A leucine on a helix of an N-acetyltransferase from Croceicoccus offers a hydrophobic foothold in a site otherwise rich in arginines. The binder is an antibody Fv, made of heavy chain (HC) and light chain (LC) variable domains. All structures and outcomes here are computed predictions, untested by experiment.

The target sequence is: MNLPPQLPCELAIITERLVLRPPRLGDFDEFYEAARSMPPIVRGSPPIDRGTAWAKFTRNCGLWALLGYGIFIVTDRRDGSYLGDTGLARFGRSIEAMNEAAEAAWVMLEKARRRGIAHEAAQAAHSWFFERFGPQRTICMIDPENAPSLSLAARLGYRPFGQGTHEGGDVILLERLT

The starting design is: VH: EVQLQQSGPVLVKPGASVKISCKASGYTITLYFLHWVRQSNGKSLEWIGRILDGFGIISYKHNFKDKASLTVDKSSSTAYMELHSLTSEDSAVYYCAREDGDYWGQGTTLTVSS VL: QAVVTQESALTTSPGETVTLTCRSSTGAVSDGEEFNWVQEKPDHLFTGLIAGTSERFPGVPARFSGSLIGDKAALTITGAQTEDEAIYFCALELPKEEVFGGGTKLTVL

Numbering runs sequentially along each chain rather than following an antibody scheme. Binder residues carry HC or LC, and unprefixed residues are the target's. At the start, HC Phe33, HC Leu52, HC Phe55 and HC Ile57 gather around that leucine, Leu150, while acidic side chains pair with Arg114, Arg115 and Arg155. Each variant is compared with the parent sequence, meaning the best design so far.

What happens with HC F33L/LC S54D, in CDR-H1 and CDR-L2? Predicted affinity falls sharply. HC Phe33 lies against Ala147 and Leu150 in the parent sequence, whereas LC Ser54 has no stable contact. The variant cannot be placed with confidence. Losing the aromatic ring is a plausible cause, but the added charge could also matter.

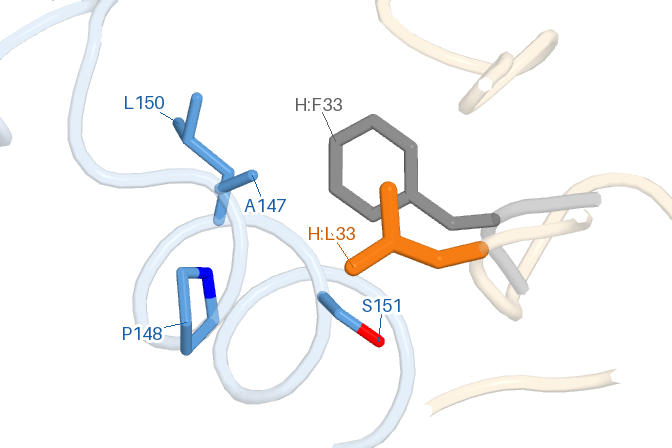
HC F33L is shown near Ala147, Leu150 and Ser151, with the old side chain gray, the new one orange and target residues blue. Dashes in these pictures mark polar contacts in a single prediction; a bond that most other predictions lack is treated as absent in the text.

How does LC G32A/A51S, in CDR-L1 and the framework, compare? The modelled interaction is essentially unchanged. LC position 32 goes from grazing Pro39 and Arg113 to grazing Glu110, and LC position 51 from Arg114 to Arg115. These small swaps only exchange marginal contacts, and neither is kept.

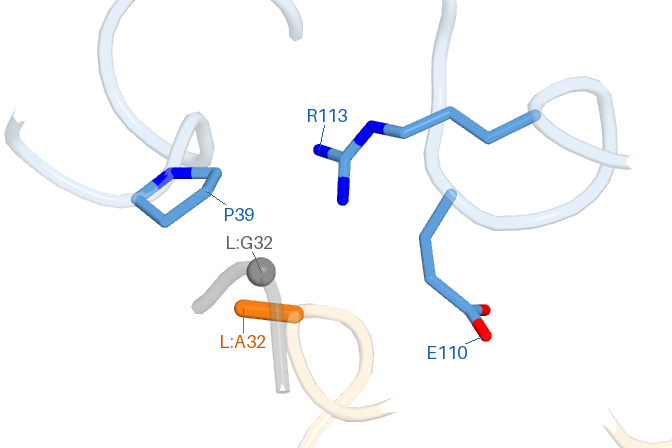
LC G32A is shown with Pro39, Glu110 and Arg113.

What does HC E99P do in CDR-H3? By the model, the variant is far less likely to bind. HC Glu99 hydrogen-bonds to Ser151, forms a salt bridge with Arg155 and rests against Arg115. Proline can supply neither polar bond and constrains the backbone, which may explain why no reliable pose emerges.

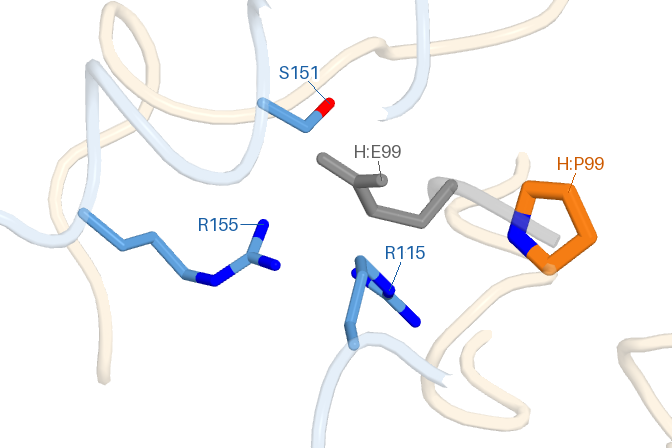
HC E99P, overlaid on the earlier design's pose, is shown with Arg115, Ser151 and Arg155.

And LC E55N, in CDR-L2? Predicted affinity rises. The glutamate lies against Arg114 without forming a salt bridge, while the asparagine hydrogen-bonds to the backbone of Arg113 and packs against Arg115. A shorter, neutral amide apparently suits this loop better. The variant becomes the parent sequence.

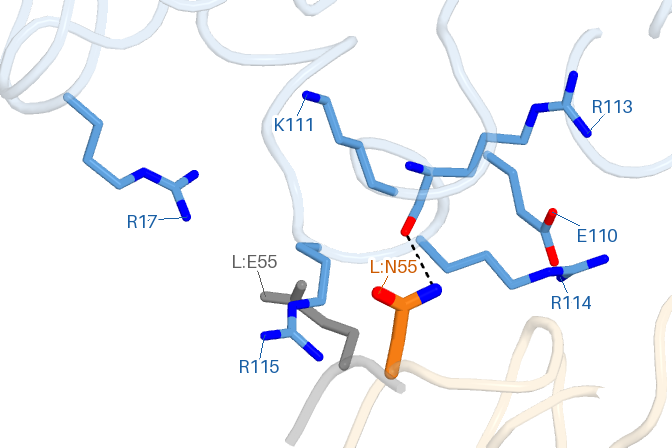
LC E55N is shown with Arg113, Arg114 and Arg115.

What comes of LC D31F, in CDR-L1? The variant is about as likely to bind as before, by the model. The aspartate's contact with Ser37 gives way to a phenyl ring against Arg43. Aromatic rings can stack on arginine, but this trade brings no evident benefit, so LC Asp31 stays.

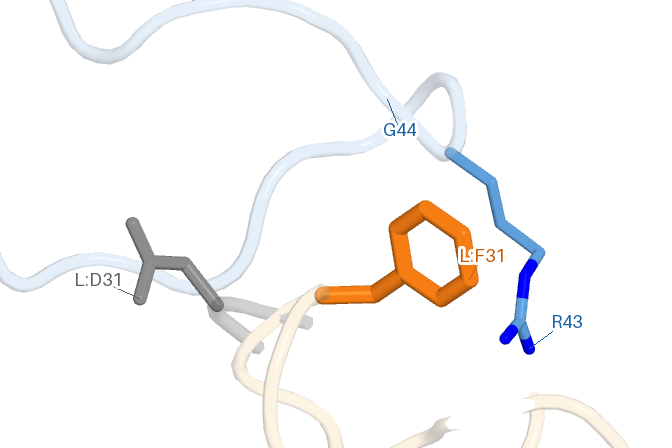
LC D31F is shown with Arg43 and Gly44, with the old binder overlaid on the new pose.

How does HC E99Y/LC N55Y fare, in CDR-H3 and CDR-L2? The modelled interaction gets much weaker. Bulky rings replace the glutamate that bonds to Ser151 and Arg155 and the asparagine that bonds to the Arg113 backbone, and no dependable pose remains. Either swap could be responsible, though both variants lacking HC Glu99 fare badly.

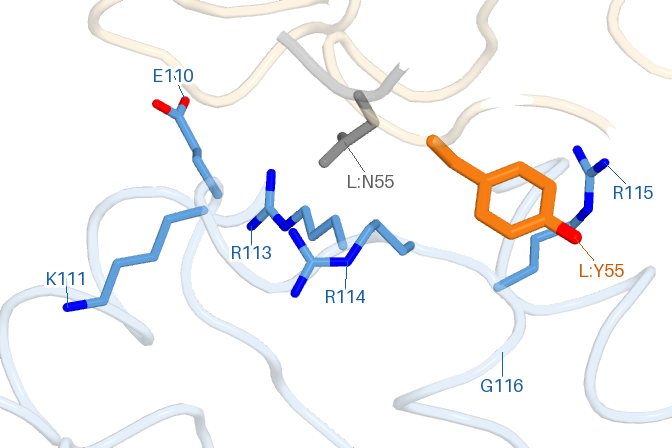
LC N55Y is shown with Arg113, Arg114 and Arg115.

What follows from LC G32D/K96V, in CDR-L1 and CDR-L3? Predicted affinity drops. LC Val96 still touches Glu145 but cannot form the lysine's salt bridge, and LC Asp32 lacks even the glycine's faint contacts with Pro39 and Arg113. The lost charge pair may matter, but the two effects cannot be separated.

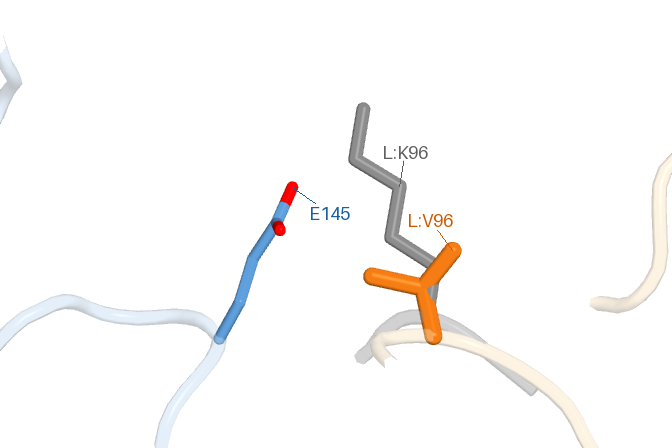
LC K96V is shown beside Glu145.

What is the effect of HC Y32W, in CDR-H1? The model makes this variant more likely to bind. Both rings lie against Arg155, and the broader indole probably covers the arginine more fully. HC Leu31 now reaches Arg155 too, although LC Asn55 loses its hydrogen bond to Arg113. This swap joins LC E55N in the parent sequence.

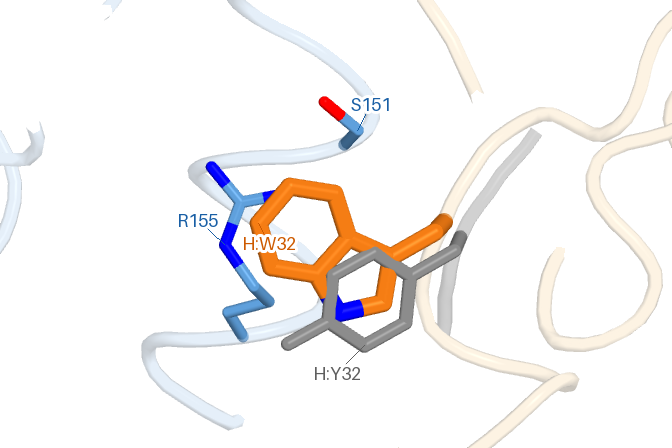
HC Y32W is shown with Ser151 and Arg155.

What about LC T53G, in CDR-L2? Predicted affinity falls steeply. The threonine only brushes Glu110, and the glycine has no lasting contact, too small a difference to explain the result. Elsewhere, LC Ala51 meets Arg114, but HC Leu31 leaves Arg155 and LC Glu33 loses a salt bridge with Arg43. Glycine may loosen the loop and shift the whole fit.

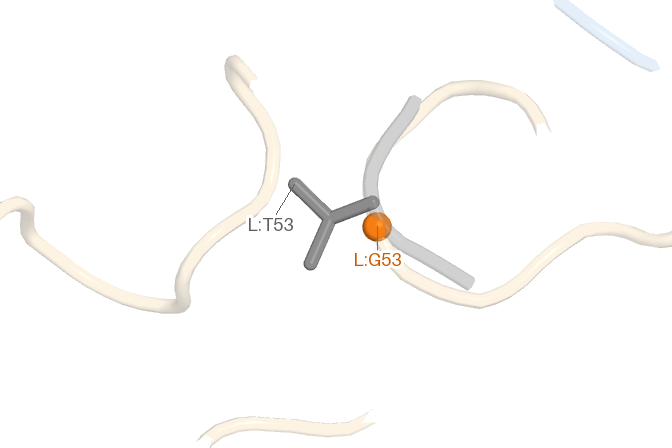
LC T53G is shown with the old binder overlaid on the new pose and no target residue close enough to draw.

Where does LC G32I, in CDR-L1, lead? The modelled interaction weakens. Isoleucine packs against Pro40, where glycine merely skims Pro39, but neighbouring LC Glu33 loses its salt bridge with Arg43. A bulky, branched residue may distort this loop, which would fit the earlier tolerance of alanine.

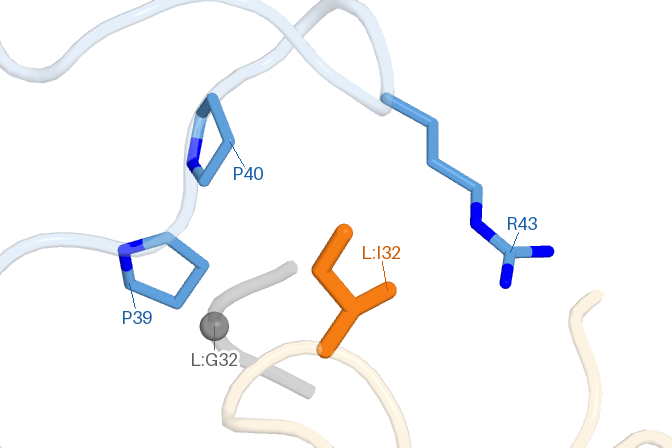
LC G32I is shown with Pro39, Pro40 and Arg43.

What does LC L94I do in CDR-L3? Predicted affinity holds steady. Both isomers make only glancing contact with Arg43, so moving the branch point probably matters little. The parent sequence keeps its leucine.

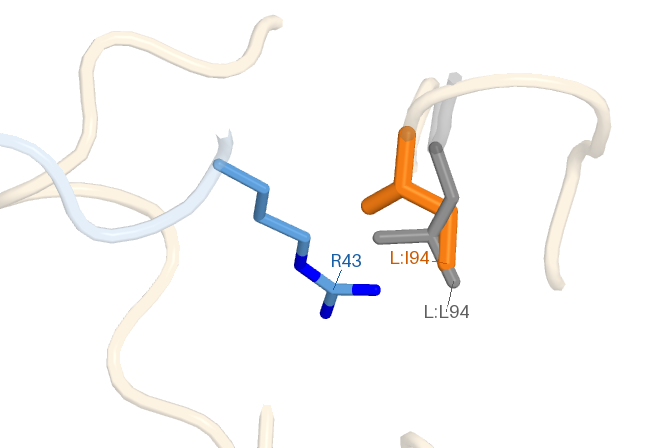
LC L94I is shown near Arg43.

How does LC T26L, in CDR-L1, turn out? By the model, the chance of binding hardly moves. Threonine has no regular partner, whereas leucine reaches Arg43, and LC Asp31 regains contact with Ser37. Extra packing at this edge seems to count for little, and the swap is not carried forward.

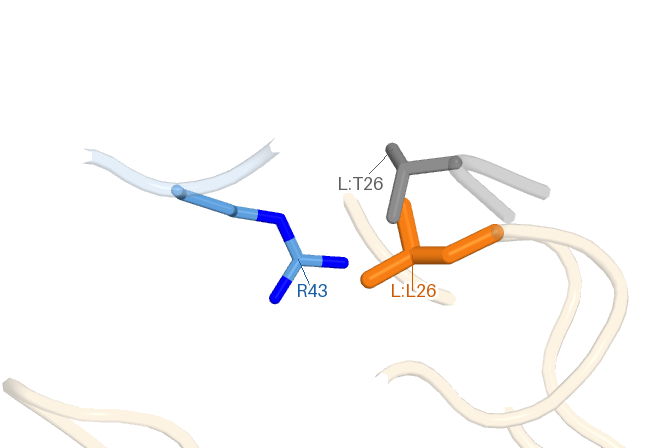
LC T26L is shown beside Arg43.

What happens with HC L31E/G54A, in CDR-H1 and CDR-H2? The modelled interaction gets stronger. HC Glu31 keeps the leucine's packing against Ala154 and Arg155 and adds a salt bridge with Arg159. HC Ala54 lightly touches Ala154 and Arg159, where glycine had no consistent contact, and HC Leu52 gains contact with Ser151. Charge pairing or a firmer CDR-H2 could be responsible. Both swaps enter the parent sequence.

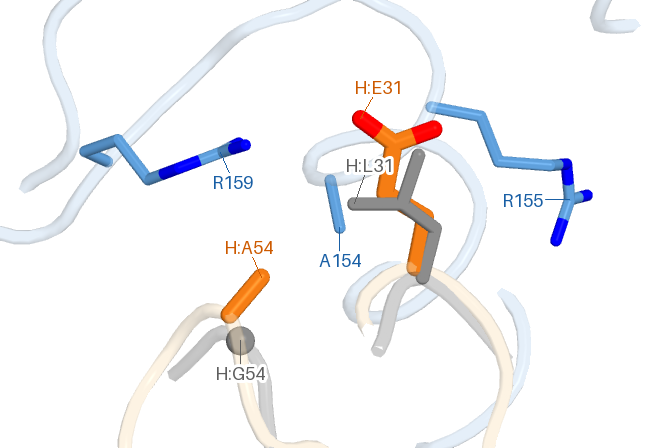
HC L31E/G54A is shown with Ala154, Arg155 and Arg159.

What does HC F33L do on its own? The variant is less likely to bind, by the model. Leucine keeps Ala147 and picks up Ser151 but loses Leu150, and a new backbone hydrogen bond between HC Glu31 and Ser151 does not compensate. The ring's reach to Leu150 therefore seems valuable. This may explain part of the first variant's result, although the parent sequence has since changed.

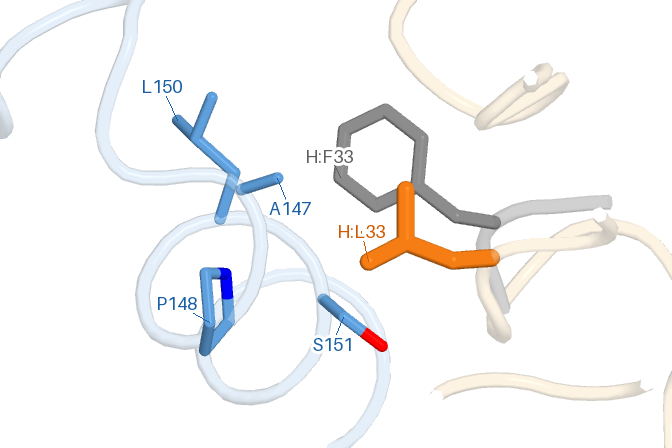
HC F33L is shown with Ala147, Leu150 and Ser151.

And HC E31V, in CDR-H1? Predicted affinity stays about level. Valine preserves the packing against Ala154 and Arg155 but gives up the Arg159 salt bridge. That bridge thus appears dispensable, and HC G54A may have contributed to the earlier gain, though it is never tested alone. HC Glu31 remains.

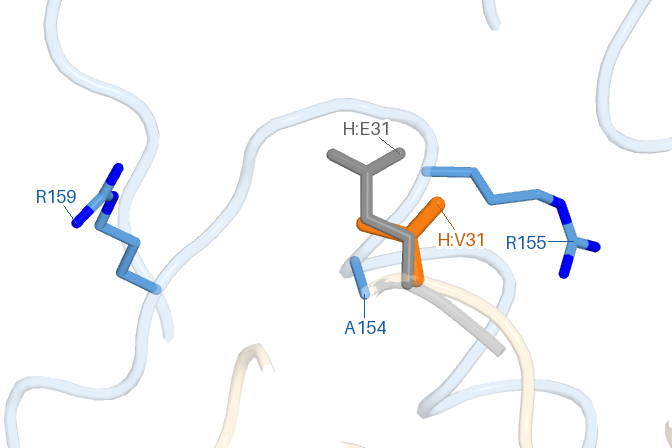
HC E31V is shown with Ala154, Arg155 and Arg159.

What comes of LC E34I, in CDR-L1? The modelled interaction is neither stronger nor weaker. The glutamate forms a salt bridge with Arg114 but also sits near the like charge of Glu110. Isoleucine removes both effects and just grazes Arg114, while LC Asn55 recovers its bond to the Arg113 backbone. Gains and losses may cancel, and the swap is not kept.

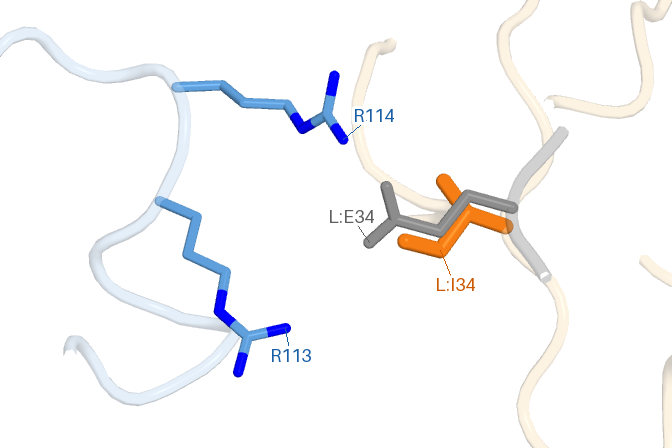
LC E34I is shown with Arg113 and Arg114.

The best design overall carries HC L31E/Y32W/G54A and LC E55N. It has a confidently modelled interface and is predicted to be far more likely to bind than the start.

Its sequence is: VH: EVQLQQSGPVLVKPGASVKISCKASGYTITEWFLHWVRQSNGKSLEWIGRILDAFGIISYKHNFKDKASLTVDKSSSTAYMELHSLTSEDSAVYYCAREDGDYWGQGTTLTVSS VL: QAVVTQESALTTSPGETVTLTCRSSTGAVSDGEEFNWVQEKPDHLFTGLIAGTSNRFPGVPARFSGSLIGDKAALTITGAQTEDEAIYFCALELPKEEVFGGGTKLTVL

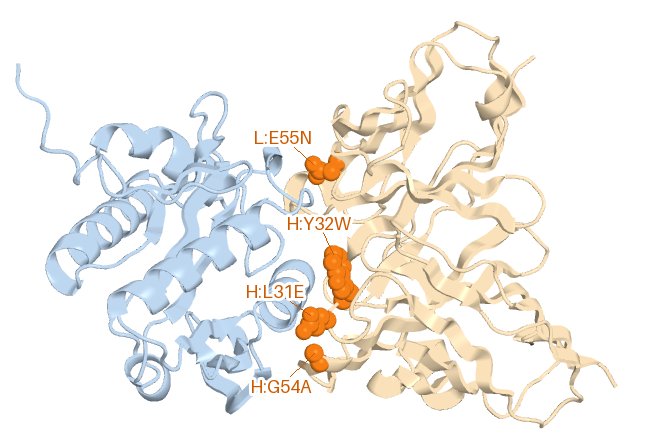
The final complex is shown with the target pale blue, the binder pale orange and the side chains that differ from the start as orange spheres.

For this target, the predictions favor a hydrophobic cluster around Leu150, with phenylalanine at HC 33. HC Leu52, HC Ile57 and HC Phe55, which stretches to Tyr158, Pro160 and Leu174, complete the cluster, though none is varied here. They also favor tryptophan at HC 32 against Arg155, glutamate at HC 99 bonded to Ser151, and asparagine at LC 55. HC 31 accepts glutamate or valine against Ala154, with alanine at HC 54 nearby.

Around this core, HC Asp100, LC Glu34 and LC Glu93 pair with Arg114, LC Asp31 and LC Glu33 pair with Arg43, and LC Lys96 lies against Glu145. Not every salt bridge is needed, and extra hydrophobic contact with Arg43 brings no predicted gain. The predictions argue against replacing HC Glu99, shrinking HC Phe33, putting glycine at LC 53 or adding bulk at LC 32.